Fitting a nanobody to histidinol-phosphate aminotransferase

This site on bacterial histidinol-phosphate aminotransferase poses a mixed chemical problem. Arginines and acidic residues lie among small hydrophobic patches and glycine-containing loops with exposed backbone, so a binder must balance shape, charge and hydrogen bonding. Here the binder is a nanobody (VHH).

Target sequence: MRQPFTVNTLAQAAAAVAIDLQDEVERRVERTAVERKHVVGELRARGLRVADSQANFCWVELGGRDDRTICDELARRGVIVRAGSALGGPGHLRVTFGTRAENDRFLAALDAALAAGGGDRADRPVSRNR

Starting nanobody: QVQLVETGGGLVQAGGSLRLSCAASGRPIKYYSMAWFRQAPGTEREFVALIYFNGRTKYADSVKGRFVISRDNDKNMAYLQMNSLKSEDTAIYYCGAARYFGPNEEEIKKRVDYWGQGTQVTVSS

Folding the sequences together gives this model.
């Protein structure tokens, strides 16, 4: 019945712990989903292509830019992401979602890197195999 | 280097329509965002419409619902369909291209990498 040494007491304690763990998992999932929506939305609003993602990261296509160059420029601005060339996906970055502050620093640094890289202006060092 | 040439301008009655074309050469525009600007005498060149590399569009409030920007990457063309034209739309219209415009509307003009020479649109009342 309800004596402290019954199976019922242990089951109640286990259920309470399981409920606490489930709540924390739900909070982390919610935070990730919120930050994913924010970062992906901001990247797309900037005109970049971002694959649909349910993960804690996304792939960002850099519009024909060199991913290692952009990755280096982000690093100079204190932002670390994975260059796609290291992962078999050249021309892309893999971006893991962080806190709102980290994600906004990433977005600001990316904006500056793409604007400065005016890679467009990269007047393009052309690899001339001719 | 991208070269841009606008066509399709002319004289039109208020309430009428025109379609502007922007022919790009030198490079494929599939990695560029394209924009239209306009300039009336005595004013600064002002933003009209933008189509990003990913296909999203933006419009100035003064033209929203009347103008439609589009692109055809296979033909290396951008377009501006202008409907319900008003005398206030009279201006030289310029096509612009950029690798990155960013999110801020007030910075779009300075981020244009290549400009066309413009085409005159005159709307008579």
């Amino acid at each position: 019945m309800r004596q402290p040494f019954t199976v019922n007491t242990l089951a109640q304690a286990a259920a309470a712990v399981a409920i606490d763990l489930q709540d924390e998992v739900e909070r982390r999932v919610e935070r990730t989903a919120v930050e994913r929506k924010h970062v992906v939305g901001e990247l797309r609003a900037r005109g970049l292509r971002v694959a649909d993602s349910q993960a804690n990261f996304c792939w960002v296509e850099l519009g024909g830019r060199d991913d290692r160059t952009i990755c280096d420029e982000l690093a100079r601005r204190g932002v670390i992401v994975r260059a796609g060339s290291a992962l078999g996906g050249p021309g892309h970055l893999r971006v893991t979602f962080g806190t709102r502050a980290e994600n906004d620093r990433f977005l600001a640094a990316l904006d500056a890197a793409l604007a400065a890289g005016g890679g467009d202006r990269a007047d393009r060092p052309v690899s001339r195999n001719r | 280097q991208v070269q841009l040439v606008e066509t399709g301008g002319g004289l039109v009655q208020a309430g009428g329509s025109l379609r502007l074309s922007c022919a790009a050469s030198g490079r494929p525009i599939k990695y560029y965002s394209m924009a239209w600007f306009r300039q009336a005498p005595g004013t600064e060149r002002e933003f009209v419409a933008l189509i990003y590399f990913n296909g999203r569009t933006k419009y100035a409030d003064s033209v929203k619902g009347r103008f439609v920007i589009s692109r055809d990457n296979d033909k290396n063309m951008a377009y501006l369909q202008m409907n319900s034209l008003k005398s206030e739309d009279t201006a030289i219209y310029y096509c612009g291209a950029a690798r990155y415009f960013g999110p801020n509307e007030e910075e779009i003009k300075k981020r244009v990498d290549y400009w066309g020479q413009g085409t005159q649109v005159t709307v008579s009342s």

All structures are models, and whether a change strengthens, weakens or preserves binding is decided by computation, not measurement. Numbering runs sequentially along each chain rather than by an antibody scheme. Every replacement is in the nanobody and is made on, and compared with, the best design so far, initially the starting sequence.

1. Q: In CDR2, N54 lies against target G47 and hydrogen-bonds to the backbone of R44, G47 and L48. In CDR3, G102 grazes target R46 and D111. Would you keep the N54→R + G102→N variant or drop it? A: Drop it; predicted binding suffers badly. No reliable complex emerges. A long arginine may fit poorly where asparagine meets the backbone, but either replacement could be responsible.

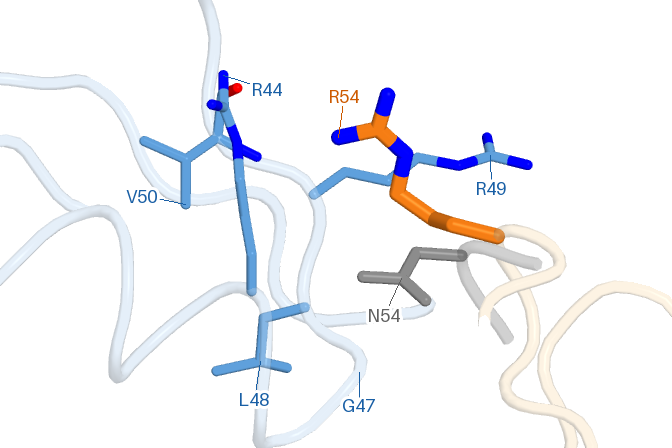
N54→R overlaid on the earlier pose near target R44, G47, L48 and R49, with the old side chain gray, the new one orange and target residues blue. Dashes in these pictures mark polar contacts in a single prediction; the text counts only contacts that most of the models share.

2. Q: In CDR2, Y52 rests on target R46 and G47, and R56 on A45. Would Y52→F + R56→N be a step backward? A: No, a predicted step forward, and both replacements carry on. F52 keeps the same partners, suggesting that the hydroxyl is dispensable, while N56 hydrogen-bonds to the target's R44 backbone. Nanobody R27, F53 and N54 also gain packing against A122, G47 and L48, respectively. Neither replacement can be credited alone.

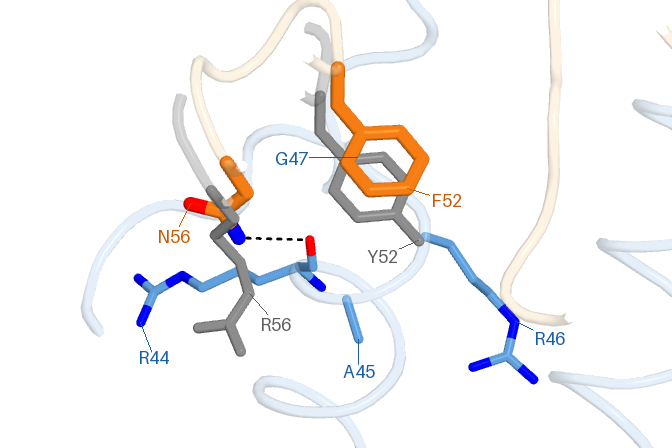
Y52→F + R56→N beside target R44, A45, R46 and G47.

3. Q: Y31 in CDR1 lies across target G63 and G64. Does Y31→V improve binding? A: No, it makes predicted binding much worse, and the model finds no convincing placement. Glycines leave the backbone open to a flat ring, and short, branched valine probably cannot cover that surface.

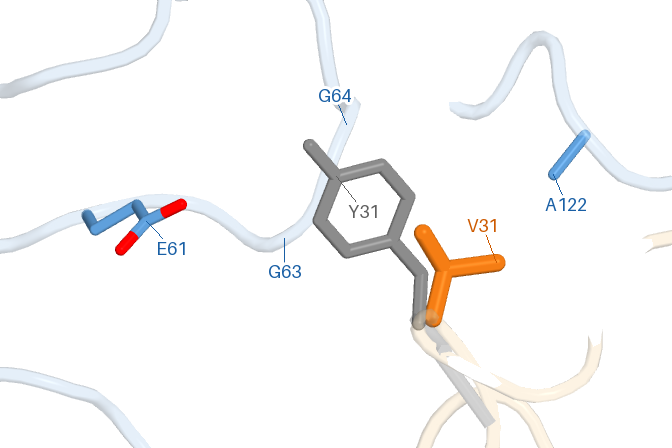
Y31→V overlaid on the earlier pose near target E61, G63 and G64.

4. Q: Y32 in CDR1 hydrogen-bonds to target D123. N54 bonds to the R44 and L48 backbone and packs against G47 and L48. Judge the Y32→F + N54→Q variant: does binding drop? A: Yes, it is predicted to drop sharply. F32, lacking the hydroxyl, has no lasting target contact. Q54 bonds to the L48 and R49 backbone instead, while nanobody F53 loses its hold on R49. The longer amide may disturb its neighbour, though the lost D123 bond could also matter.

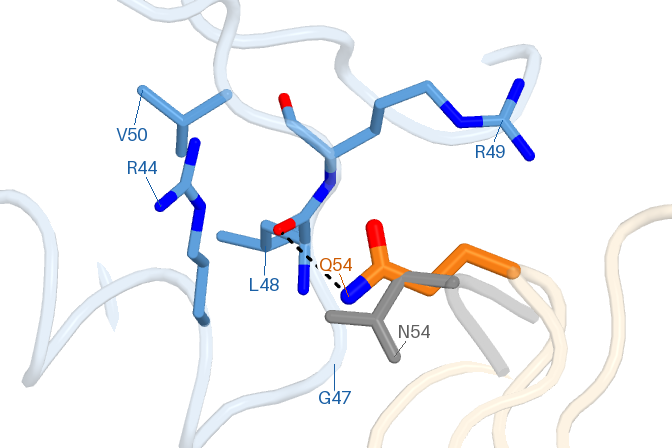
N54→Q beside target R44, G47, L48 and R49.

5. Q: Y32 again starts out bonded to target D123, and N54 to the R44 and L48 backbone. Is the Y32→V + N54→V variant likely to gain or lose affinity? A: Likely to lose a great deal, by prediction, with no dependable binding arrangement. Valine's side chain cannot hydrogen-bond, and its branching may strain CDR2, but the two effects cannot be separated.

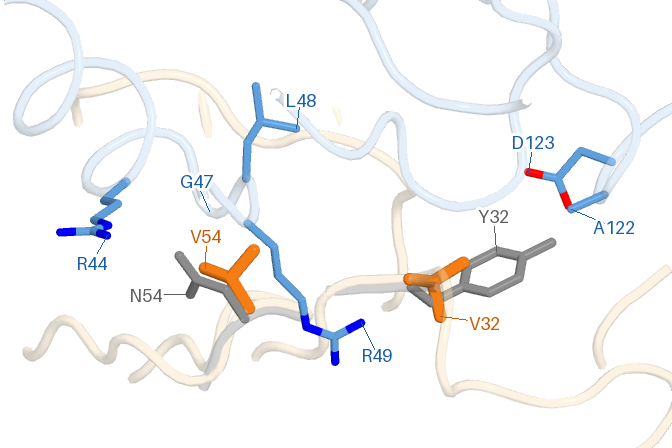
Y32→V + N54→V overlaid on the earlier pose near target R44, G47, L48 and D123.

6. Q: F53 in CDR2 contacts target G47, L48, R49 and G63, and its backbone bonds to R49. What does F53→W do to affinity? A: Raises it in the prediction, so W53 stays. Tryptophan packs against L48, R49 and G63, reaches E61 on the target's strand, and hydrogen-bonds to the G47 backbone. The larger ring probably fills this surface more completely.

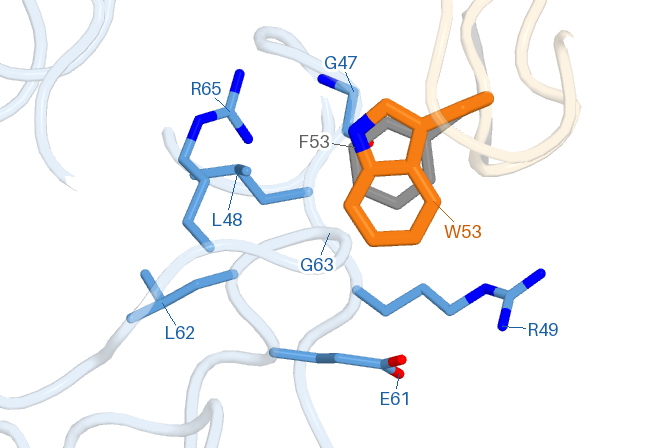
F53→W among target G47, L48, R49, E61 and G63.

7. Q: G26 in CDR1 has no persistent target contact. R99 in CDR3 forms a salt bridge with target D120, bonds to the G63 backbone, and lies against R65, bonding to it through its own backbone. Would you keep the G26→D + R99→G variant or drop it? A: Drop it; predicted binding suffers severely, and no trustworthy complex forms. Losing arginine's charge and reach is the likelier cause, although D26 may contribute.

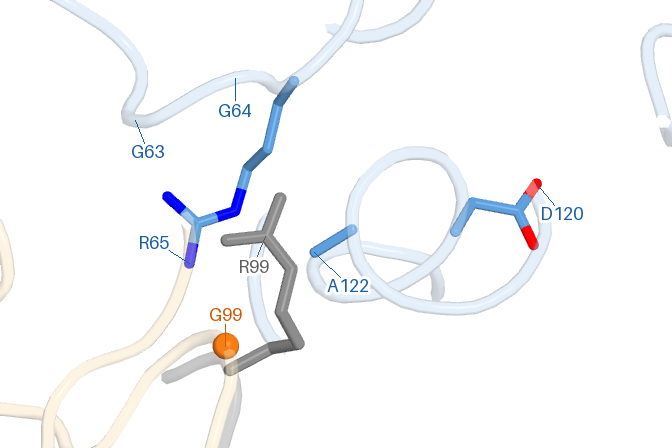
R99→G near target G63, R65 and D120.

8. Q: In CDR3, Y100 nestles among target R46, D111, L114 and A115 and hydrogen-bonds to D111, while P103 touches R46. Would Y100→V + P103→W be a step backward? A: Yes, predicted binding worsens greatly, leaving no credible docking. Valine probably underfills the space between the target's helices, and tryptophan may crowd R46 or reshape the loop.

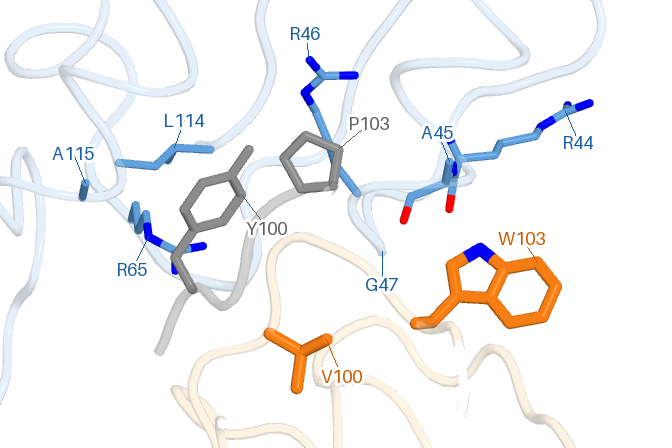
Y100→V + P103→W near target R46, L114 and A115.

9. Q: F52 sits on target R46 and G47, while G102 makes no stable contact. Does F52→Y + G102→L improve binding? A: No, predicted binding is far worse, and the model cannot place the nanobody reliably. The starting design accommodates Y52, so suspicion falls on L102. CDR3 may need glycine's small size or flexibility here, though that is not tested alone.

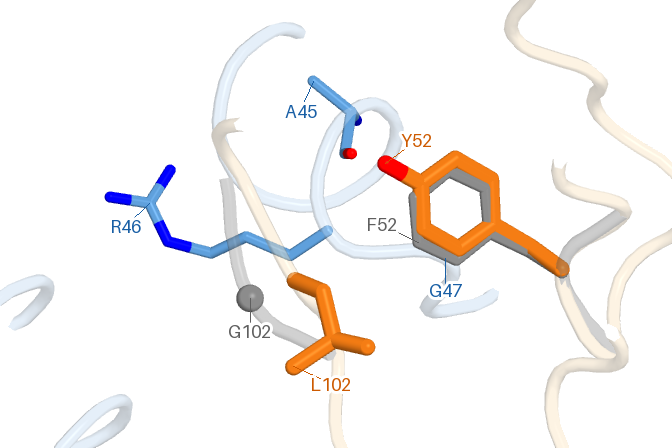
F52→Y + G102→L overlaid on the earlier pose near target A45, R46 and G47.

10. Q: F52 covers target R46 and G47, and R99 engages G63, R65 and D120. Judge the F52→L + R99→G variant: does binding drop? A: Yes, it drops steeply in the model. L52 touches only G47, and G99 retains only the backbone bond to R65. The missing ring contact and the missing salt bridge could both contribute.

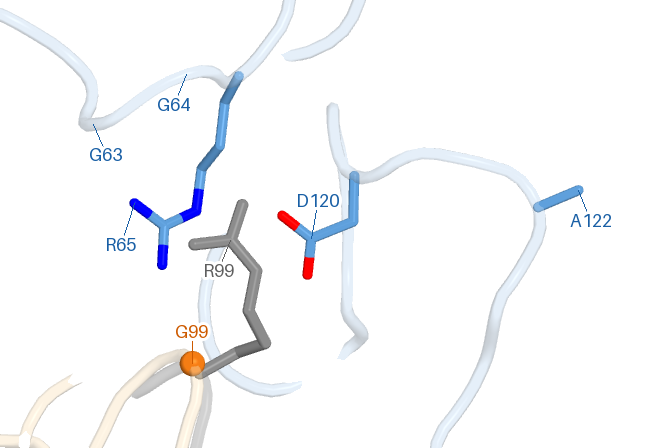
R99→G beside target G63, G64, R65 and D120.

11. Q: N54 packs against target G47 and L48 and bonds to the R44 and L48 backbone; N56 also bonds to the R44 backbone. Is the N54→G + N56→R variant likely to gain or lose affinity? A: Likely to gain, by prediction, and this becomes the best design so far. G54 only brushes G47 and R49, R56 packs against R44 despite their like charges, and nanobody W53 loses its bond to G47. These contacts do not explain the gain. Glycine may relax a tight turn, which would fit the losses in variants carrying arginine, glutamine or valine at 54, but each involves a second replacement.

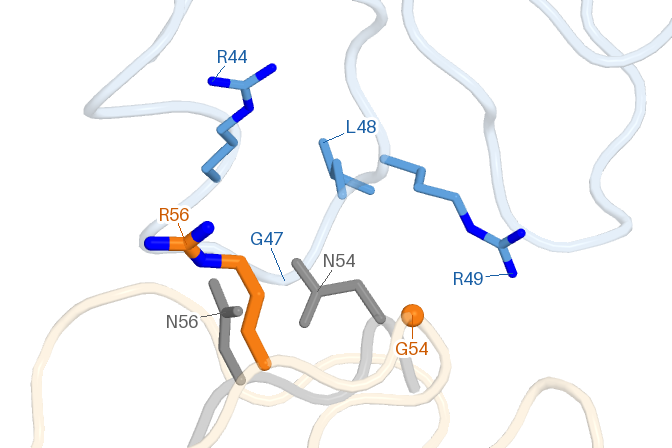
N54→G + N56→R beside target R44, G47, L48 and R49.

12. Q: R56 lies against target R44, and R99 pairs with D120 while contacting G63 and R65. What does R56→E + R99→Y do to affinity? A: Lowers it greatly, according to the prediction. E56 hardly meets R44 despite the opposite charge, Y99 touches G117 instead of the former partners, and nanobody Y31 loses G63. Removing R99 is a plausible cause, as in the variants with glycine there, but E56 is not cleared.

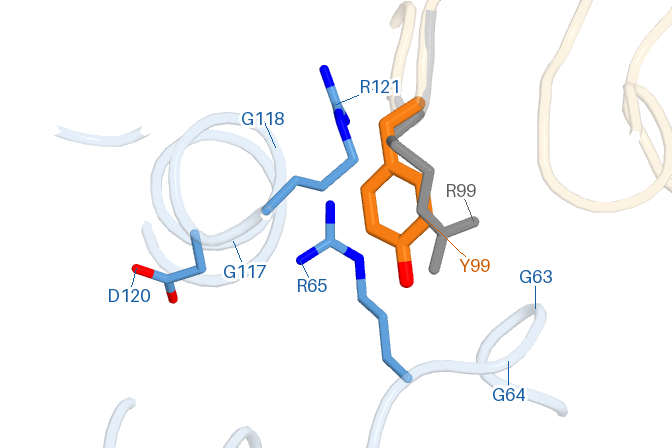
R99→Y near target G63, R65, G117 and D120.

13. Q: W53 spans target L48, R49, E61 and G63. Would you keep the W53→F variant or drop it? A: Drop it; predicted binding falls a long way. F53 packs only against L48 and G63. New contacts from nanobody R27 to target P125, and from the G54 backbone to R49, do not compensate. Together with variant 6, this points to the value of the larger ring.

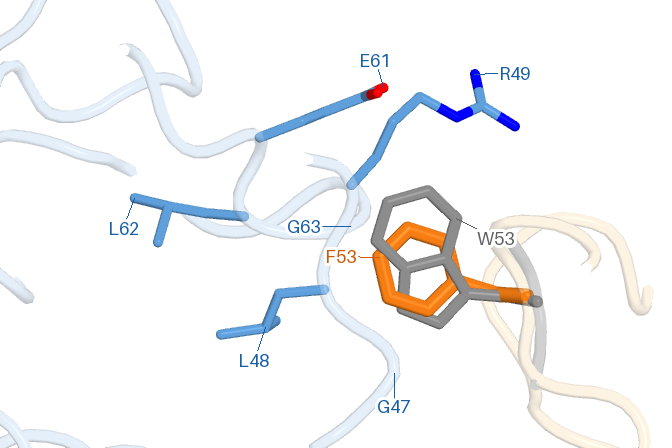
W53→F among target L48, R49, E61 and G63.

14. Q: Y100 packs against target R46, D111, L114 and A115 and hydrogen-bonds to D111. Would Y100→F be a step backward? A: Yes, predicted binding worsens. F100 still meets D111, L114 and A115 but loses the hydrogen bond and the R46 contact. The hydroxyl probably helps anchor the ring.

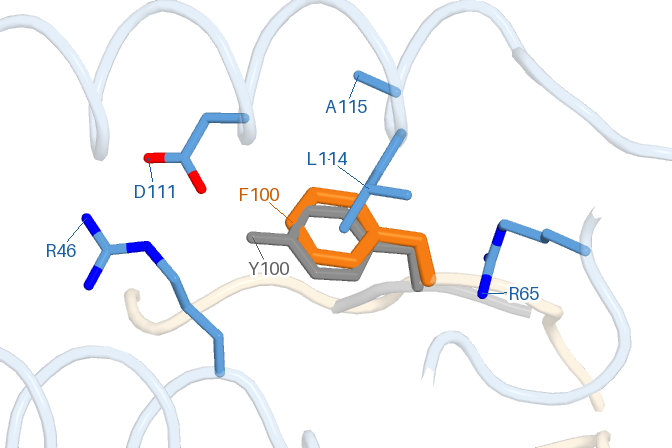
Y100→F among target R46, D111, L114 and A115.

15. Q: P103 rests against target R46. Does P103→D improve binding? A: No, it makes predicted binding far worse, with no well-defined complex. Although aspartate could in principle pair with R46, proline's rigidity and nonpolar ring probably matter more to this loop.

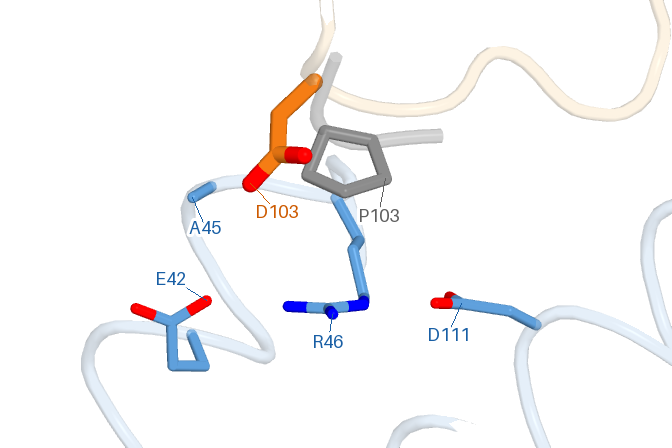
P103→D overlaid on the earlier pose near target E42, R46 and D111.

The best design overall is variant 11, which is predicted to bind far better than the start and has a confidently modelled interface. It carries Y52→F + F53→W + N54→G, with position 56 back at its original arginine.

Final nanobody: QVQLVETGGGLVQAGGSLRLSCAASGRPIKYYSMAWFRQAPGTEREFVALIFWGGRTKYADSVKGRFVISRDNDKNMAYLQMNSLKSEDTAIYYCGAARYFGPNEEEIKKRVDYWGQGTQVTVSS

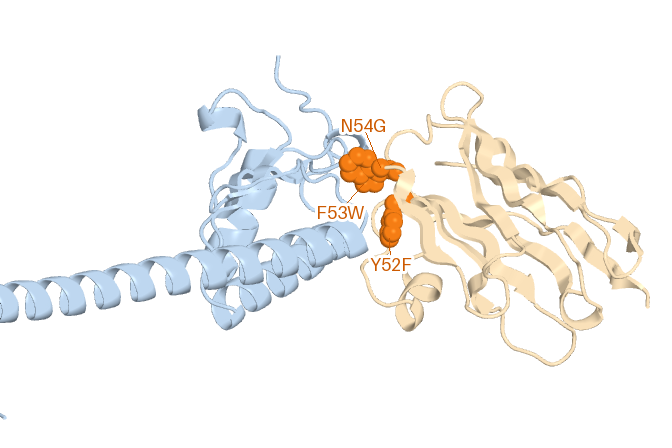
The whole final complex, with the target pale blue, the nanobody pale orange and the side chains that differ from the start as orange spheres.

For this target, the predictions favor large rings held by well-shaped loops. Single replacements support nanobody Y31 over target G63 and G64, W53 across L48, R49, E61 and G63, Y100 against L114 and A115 with its hydroxyl bonded to D111, and P103 against R46. Paired replacements suggest, less firmly, an aromatic ring at 52, glycine at 54 and 102, and arginine at 99 to reach target D120 and the G63 backbone. In the final model, nanobody R56 also rests on R44, and R27 forms a salt bridge with D123. The predictions argue against shrinking the rings or adding bulk at 54 and 102. They also discourage adding acids simply because a target arginine is near, since neither variant that does so, at 56 or 103, is predicted to benefit.